A binder for this site on the thioredoxin-like protein CXXS2, from Arabidopsis thaliana, faced a mixed surface. Tryptophan, leucine, proline and valine side chains lay near acidic ones, and covering such greasy groups risks cutting neighboring charges off from water.

The target sequence: MGNHCTRIPCCKKVCSCICCCNRRNKTQARSQKGSYFIKGKVHPVSRMEKWEEKITEANSHGKILVVNFKASWCLPSKTILPIYQELASTYTSMIFVTIDVEELAEFSHEWNVDATPTVVFLKDGRQMDKLVGGDAAELQKKTAAAANLLLRQS

The starting binder, a 69-residue minibinder: SLKELKRNYRKLFRQLFKLQHRLRQKVKKKKRENGEEIEETIKAIEELKQRSNDLYEIIQKYEEVMRKQ

The binder's first helix laid F13 and L16 against target W73, and F17 against target V101, V113 and D114, while R10 and R14 formed salt bridges with D114. From the second helix, K49 reached target W73 and E102, and N53, Y56 and E57 gathered around target L75. Every residue numbered above 69 belongs to the target.

All structures, and the effect of every swap, were inferred from computer predictions rather than measured. Each candidate was made from the running best and compared with it.

## Candidate 1: position 17

Swapping F to H at position 17 made predicted binding weaker. The phenyl ring had rested on target V101, V113 and D114, whereas the variant could not be placed reliably. Histidine is smaller and more polar, and probably suited the valines less well.

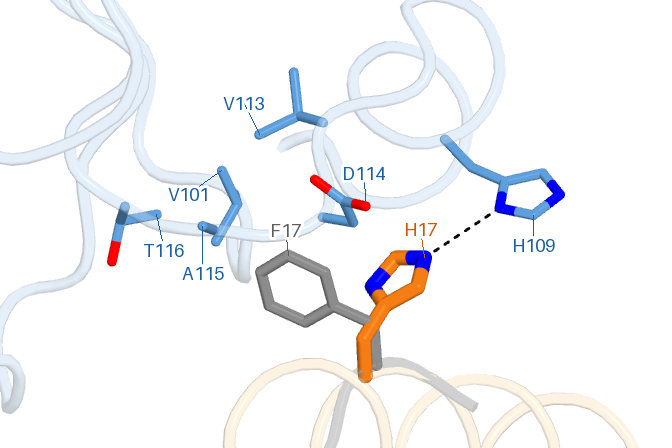
F to H at position 17, with the old side chain gray, the new one orange, and target residues including V101, V113 and D114 blue. Throughout, dashed lines are the polar contacts of just the one model drawn; the text follows the consensus of the predictions, so the two can differ.

## Candidate 2: position 49

With K to F at position 49, the design ranked far lower. Lysine had lain against target W73 while pairing its charge with E102. Phenylalanine could offer a greasy surface but no salt bridge, a plausible cause of the loss, although its own contacts were too uncertain to read.

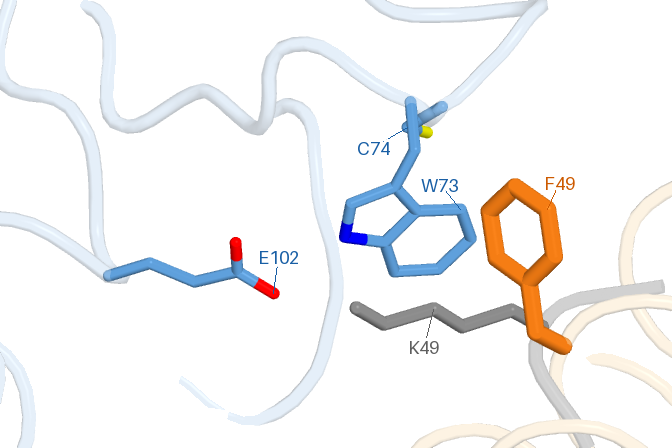
K to F at position 49, overlaid on the earlier pose beside target W73, C74 and E102.

## Candidate 3: positions 13 and 56

This candidate combined F to Q at position 13 with Y to K at position 56, and computed binding went down sharply. Binder F13 had covered target W73, A115 and T116, and Y56 had covered L75 and P76. No dependable arrangement emerged with polar side chains in both places, and either swap could have been responsible.

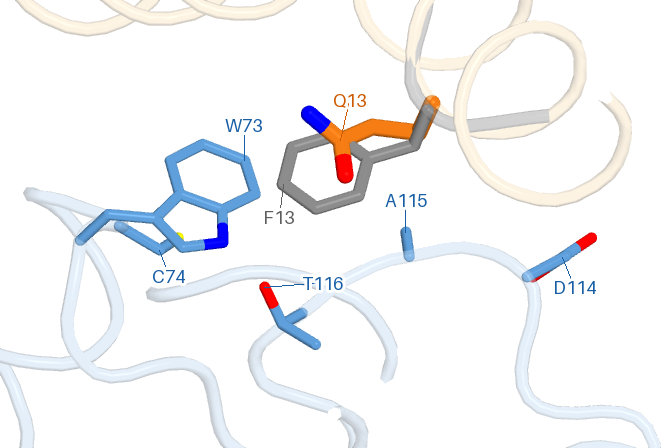
F to Q at position 13, overlaid on the earlier pose near target W73, A115 and T116.

## Candidate 4: positions 9 and 24

Together, Y to F at position 9 and R to V at position 24 left the ranking about the same. Both positions only grazed the target before and after, near P76 and A105 respectively. Binder H21 gained contact with target H109, and binder K28 a salt bridge with E106, without net benefit. The swaps were not kept.

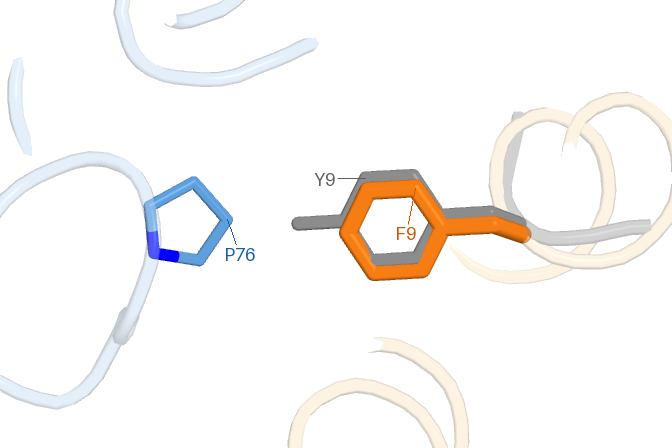
Y to F at position 9 near target P76, with the old binder overlaid on the new pose.

## Candidate 5: positions 49 and 56

Predicted binding was much weaker after K to E at position 49 and Y to K at position 56. The variant had no trustworthy placement. In the old arrangement, glutamate would have faced the like charge of target E102, and lysine would have brought a charge to L75 and P76. Both seemed unfavorable, but their effects could not be separated.

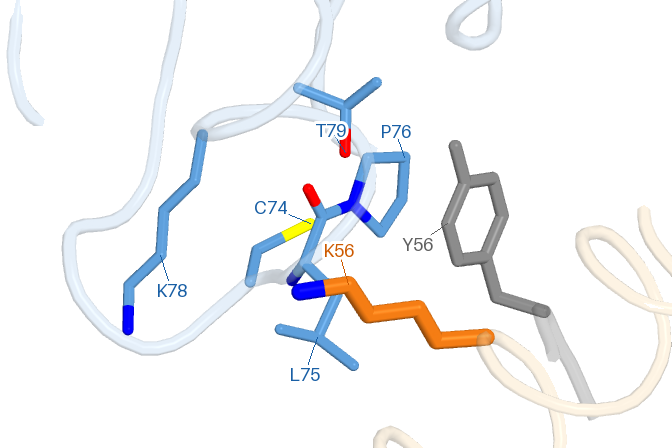
Y to K at position 56, overlaid on the earlier pose near target L75, P76 and K78.

## Candidate 6: positions 49 and 56

Pairing K to M at position 49 with Y to V at position 56 ranked far lower. Methionine resembles lysine's stalk but cannot form the salt bridge to target E102, and valine has less reach than tyrosine toward L75 and P76. The new contacts were uncertain, but hydrophobic character alone apparently did not suffice for this pair.

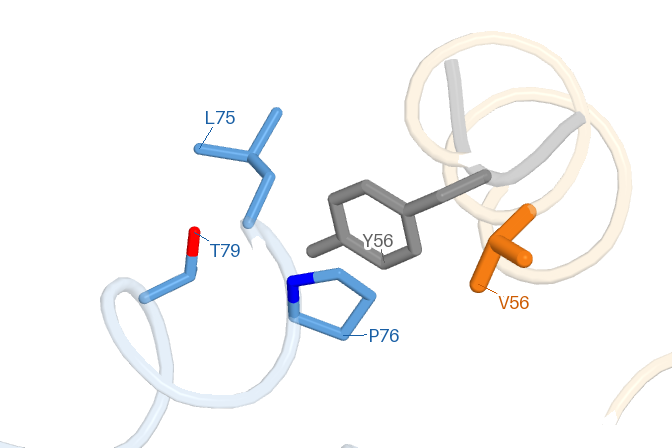
Y to V at position 56, with target L75, P76 and T79.

## Candidate 7: position 13

The swap of F to M at position 13 made predicted binding much stronger, and this candidate became the running best. Methionine touched the same target residues as phenylalanine: W73, A115 and T116. Its flexible, nonpolar chain may have fitted among them better than a rigid ring.

Elsewhere, binder F17 gained contact with target T116, H21 met H109, and K28 paired with E106, while R14 lost its salt bridge to D114. The H21 and K28 contacts had also appeared in candidate 4 without benefit, so they were unlikely to explain the gain alone.

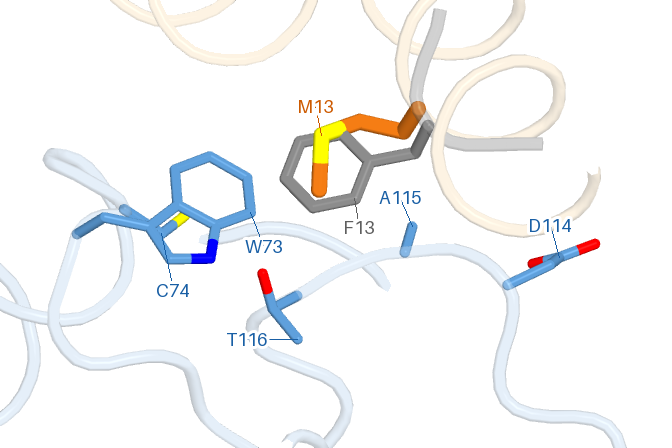
F to M at position 13, among target residues including W73, A115 and T116.

## Candidate 8: positions 53 and 56

Computed binding fell steeply with N to S at position 53 and Y to L at position 56. Binder N53 had hydrogen-bonded to the backbone of target W73 and L75, while Y56 leaned on L75 and P76. Serine may have been too short for those bonds, or leucine a poor substitute for the ring. The modelled complex was too uncertain to say.

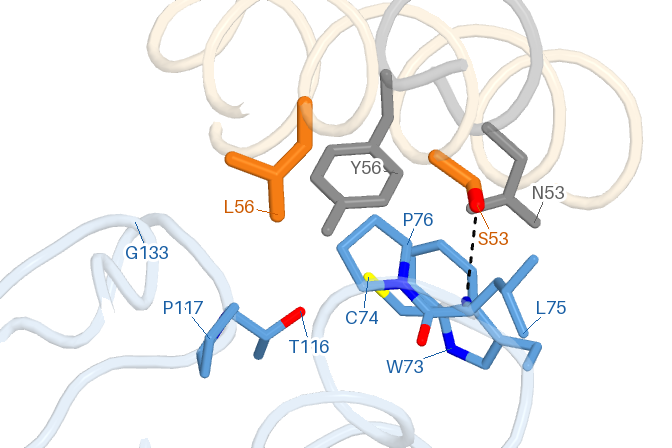
N to S at position 53 and Y to L at position 56, near target W73, L75 and P76.

## Candidate 9: positions 17 and 24

A design carrying F to V at position 17 and R to H at position 24 was expected to be a much weaker binder. Binder F17 had spanned target V101 and the loop from V113 to T116, but valine reached only D114. Histidine still touched target E106, without arginine's salt bridge to it or contact with A105. Both losses could have contributed.

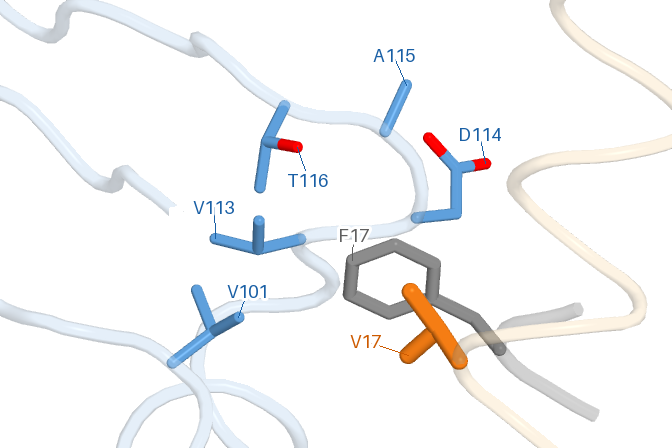
F to V at position 17, with target V101 and V113 through T116.

## Candidate 10: position 14

Changing R to K at position 14 made no appreciable difference to predicted binding, and arginine stayed. Both side chains rested against target D114, suggesting that either long, positive residue served beside this acid.

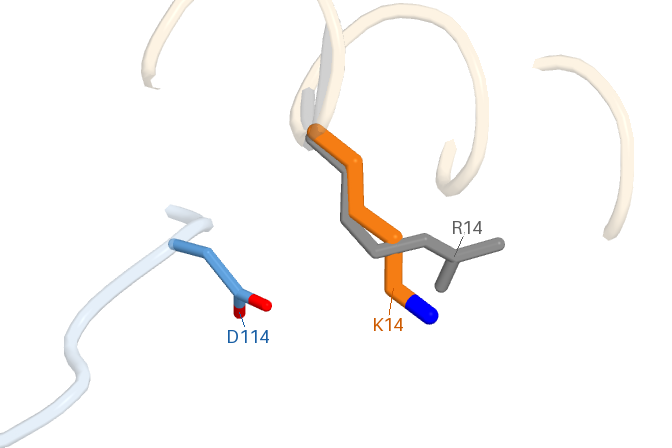
R to K at position 14, beside target D114.

## Candidate 11: position 17

The candidate with F to Y at position 17 ranked lower. Tyrosine kept most of the ring's contacts and added a hydrogen bond to target T116, but lost V113. A hydroxyl must shed water and find room at an interface, and the new bond may not have repaid those costs. As with histidine, a more polar ring fared worse here.

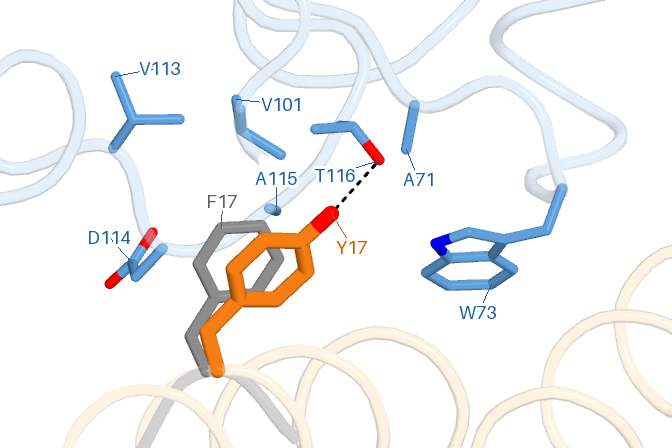
F to Y at position 17, among target residues including V101, V113 and T116.

## Candidate 12: position 63

After E to Q at position 63, computed binding went down. Neither residue at this second-helix position made lasting contact with the target, and the only contact gained was between binder Y9 and target P76. The contacts did not explain the decline.

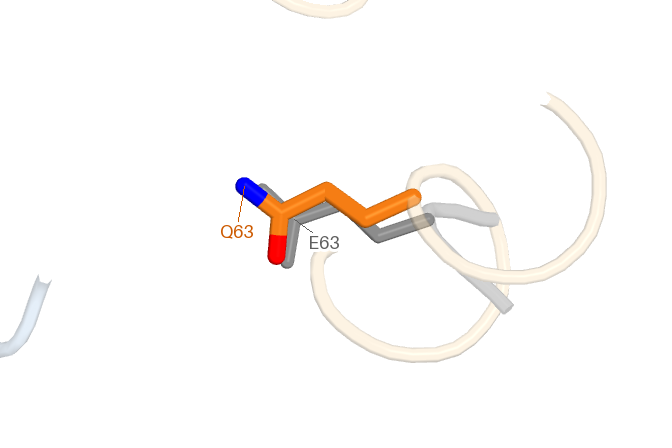
E to Q at position 63, with no target residue close enough to draw.

## Candidate 13: position 52

Swapping S to T at position 52 left predicted binding essentially level. Both small side chains merely brushed target W73. Binder M13 lost its contact with that tryptophan at no evident net cost, and the swap was not carried forward.

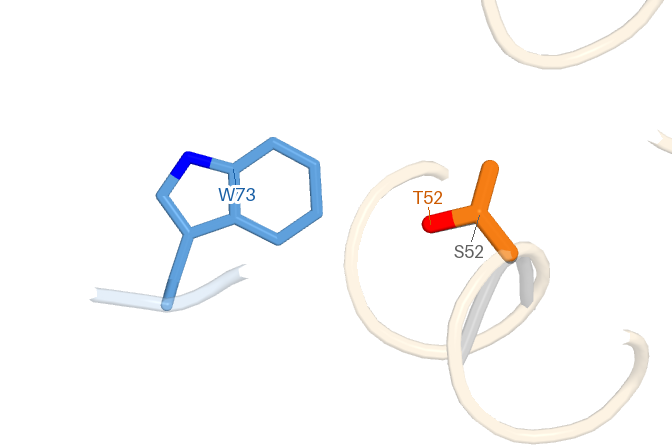
S to T at position 52, beside target W73.

## Candidate 14: positions 7 and 33

With R to E at position 7 and E to T at position 33, the design ranked higher and became the running best. Position 7 lay in the binder's first helix and position 33 in its loop, and neither engaged the target steadily before or after. The contacts offered no explanation, and neither swap could be credited alone.

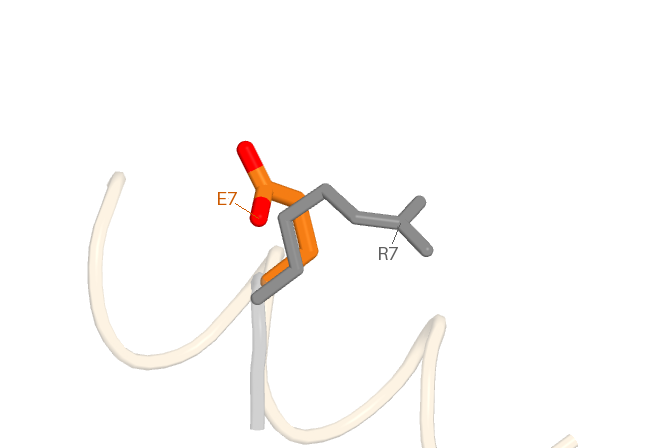
R to E at position 7, with no target residue within drawing range.

## Candidate 15: positions 43 and 64

The ranking held steady after K to A at position 43 and E to A at position 64, so neither was kept. These swaps removed opposite charges from the second helix, at positions that had no persistent target contact in either design.

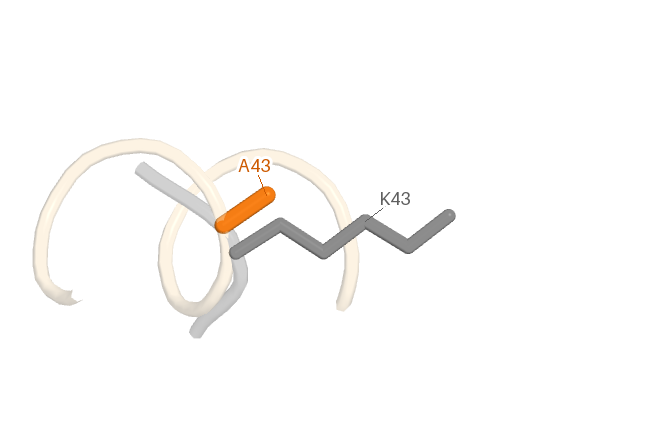
K to A at position 43, with no target residue near enough to show.

## Candidate 16: positions 27 and 40

Combining V to I at position 27 with E to K at position 40 left computed binding about where it was. One swap enlarged a first-helix side chain and the other reversed a second-helix charge, both outside the stable interface. The running best stood.

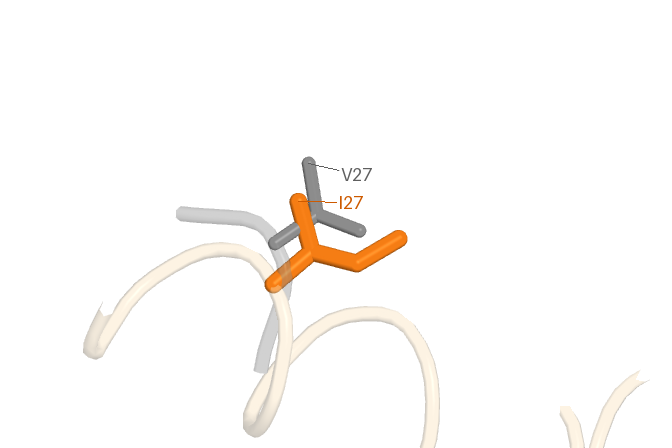
V to I at position 27, too far from the target for any of its residues to be drawn.

## Candidate 17: position 14

Tried on the updated running best, R to K at position 14 again ranked about the same and was not adopted. Lysine preserved arginine's contact with target D114, supporting the idea that the two were interchangeable here.

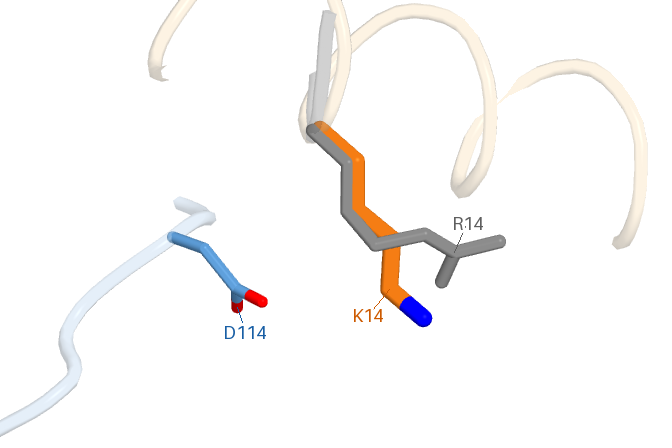
R to K at position 14, with target D114.

## Candidate 18: position 32

Predicted binding hardly moved with R to D at position 32, and arginine was retained. Neither version of this binder loop residue held on to the target, which probably explained why a charge reversal was tolerated.

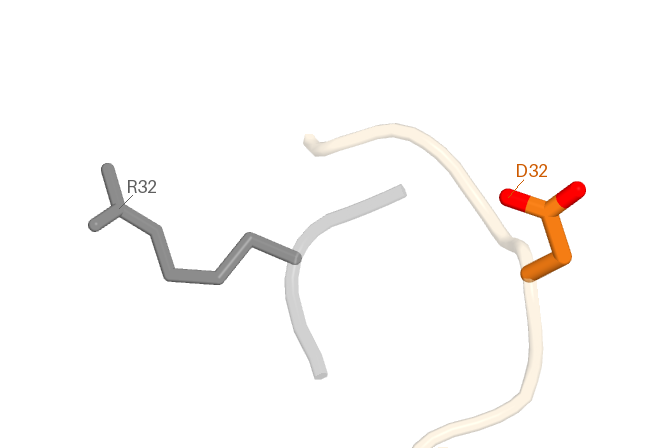
R to D at position 32, with the old binder overlaid on the new pose and no target residue in range.

## Candidate 19: position 56

On its own, Y to N at position 56 made predicted binding much weaker. Tyrosine had covered target L75 and P76, whereas asparagine reached only P76. Binder E57 also lost L75, and a new hydrogen bond from binder Y9 to the backbone of target T116 did not compensate. This swap isolated position 56 and suggested that covering L75 with a broad side chain mattered, consistent with the paired swaps that had put lysine, valine or leucine there.

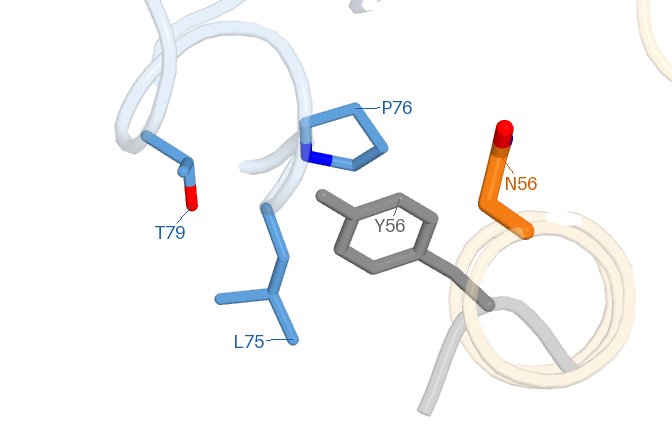
Y to N at position 56, with target L75, P76 and T79.

## What the predictions favored

The overall best was candidate 14, which ranked far higher than the start. It carried R to E at position 7, F to M at position 13 and E to T at position 33.

Its sequence: SLKELKENYRKLMRQLFKLQHRLRQKVKKKKRTNGEEIEETIKAIEELKQRSNDLYEIIQKYEEVMRKQ

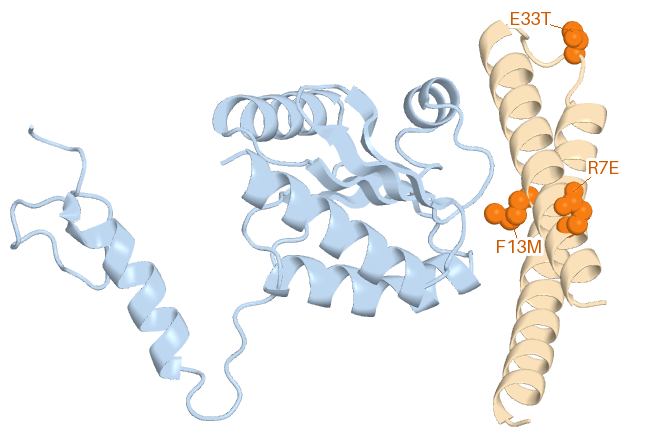
The whole final complex, with the target pale blue, the binder pale orange, and side chains that differ from the start as orange spheres.

On the binder's first helix, the predictions favored nonpolar side chains of particular shapes: flexible methionine at position 13 against target W73, A115 and T116, and phenylalanine at position 17 across V101 and the loop from V113 to T116. Positive residues flanked target D114, with binder R10 forming a salt bridge and either arginine or lysine serving at position 14.

On the second helix, they favored lysine at position 49, able to lie along target W73 and pair with E102, and tyrosine at position 56 over L75 and P76. Binder N53 supplied hydrogen bonds to the target backbone, though it was never changed alone. Binder R10, L16, Q20, H21 and E57 also contacted the target, but their importance went untested.

The changes to avoid, by these predictions, were a more polar ring at position 17, an uncharged ring at position 49, and a small polar residue at position 56. Shrinking position 17 or making position 13 polar looked unfavorable too, though only in paired swaps. Overall, the predictions favored close-fitting cover for the target's greasy patches, with positive partners beside its acids.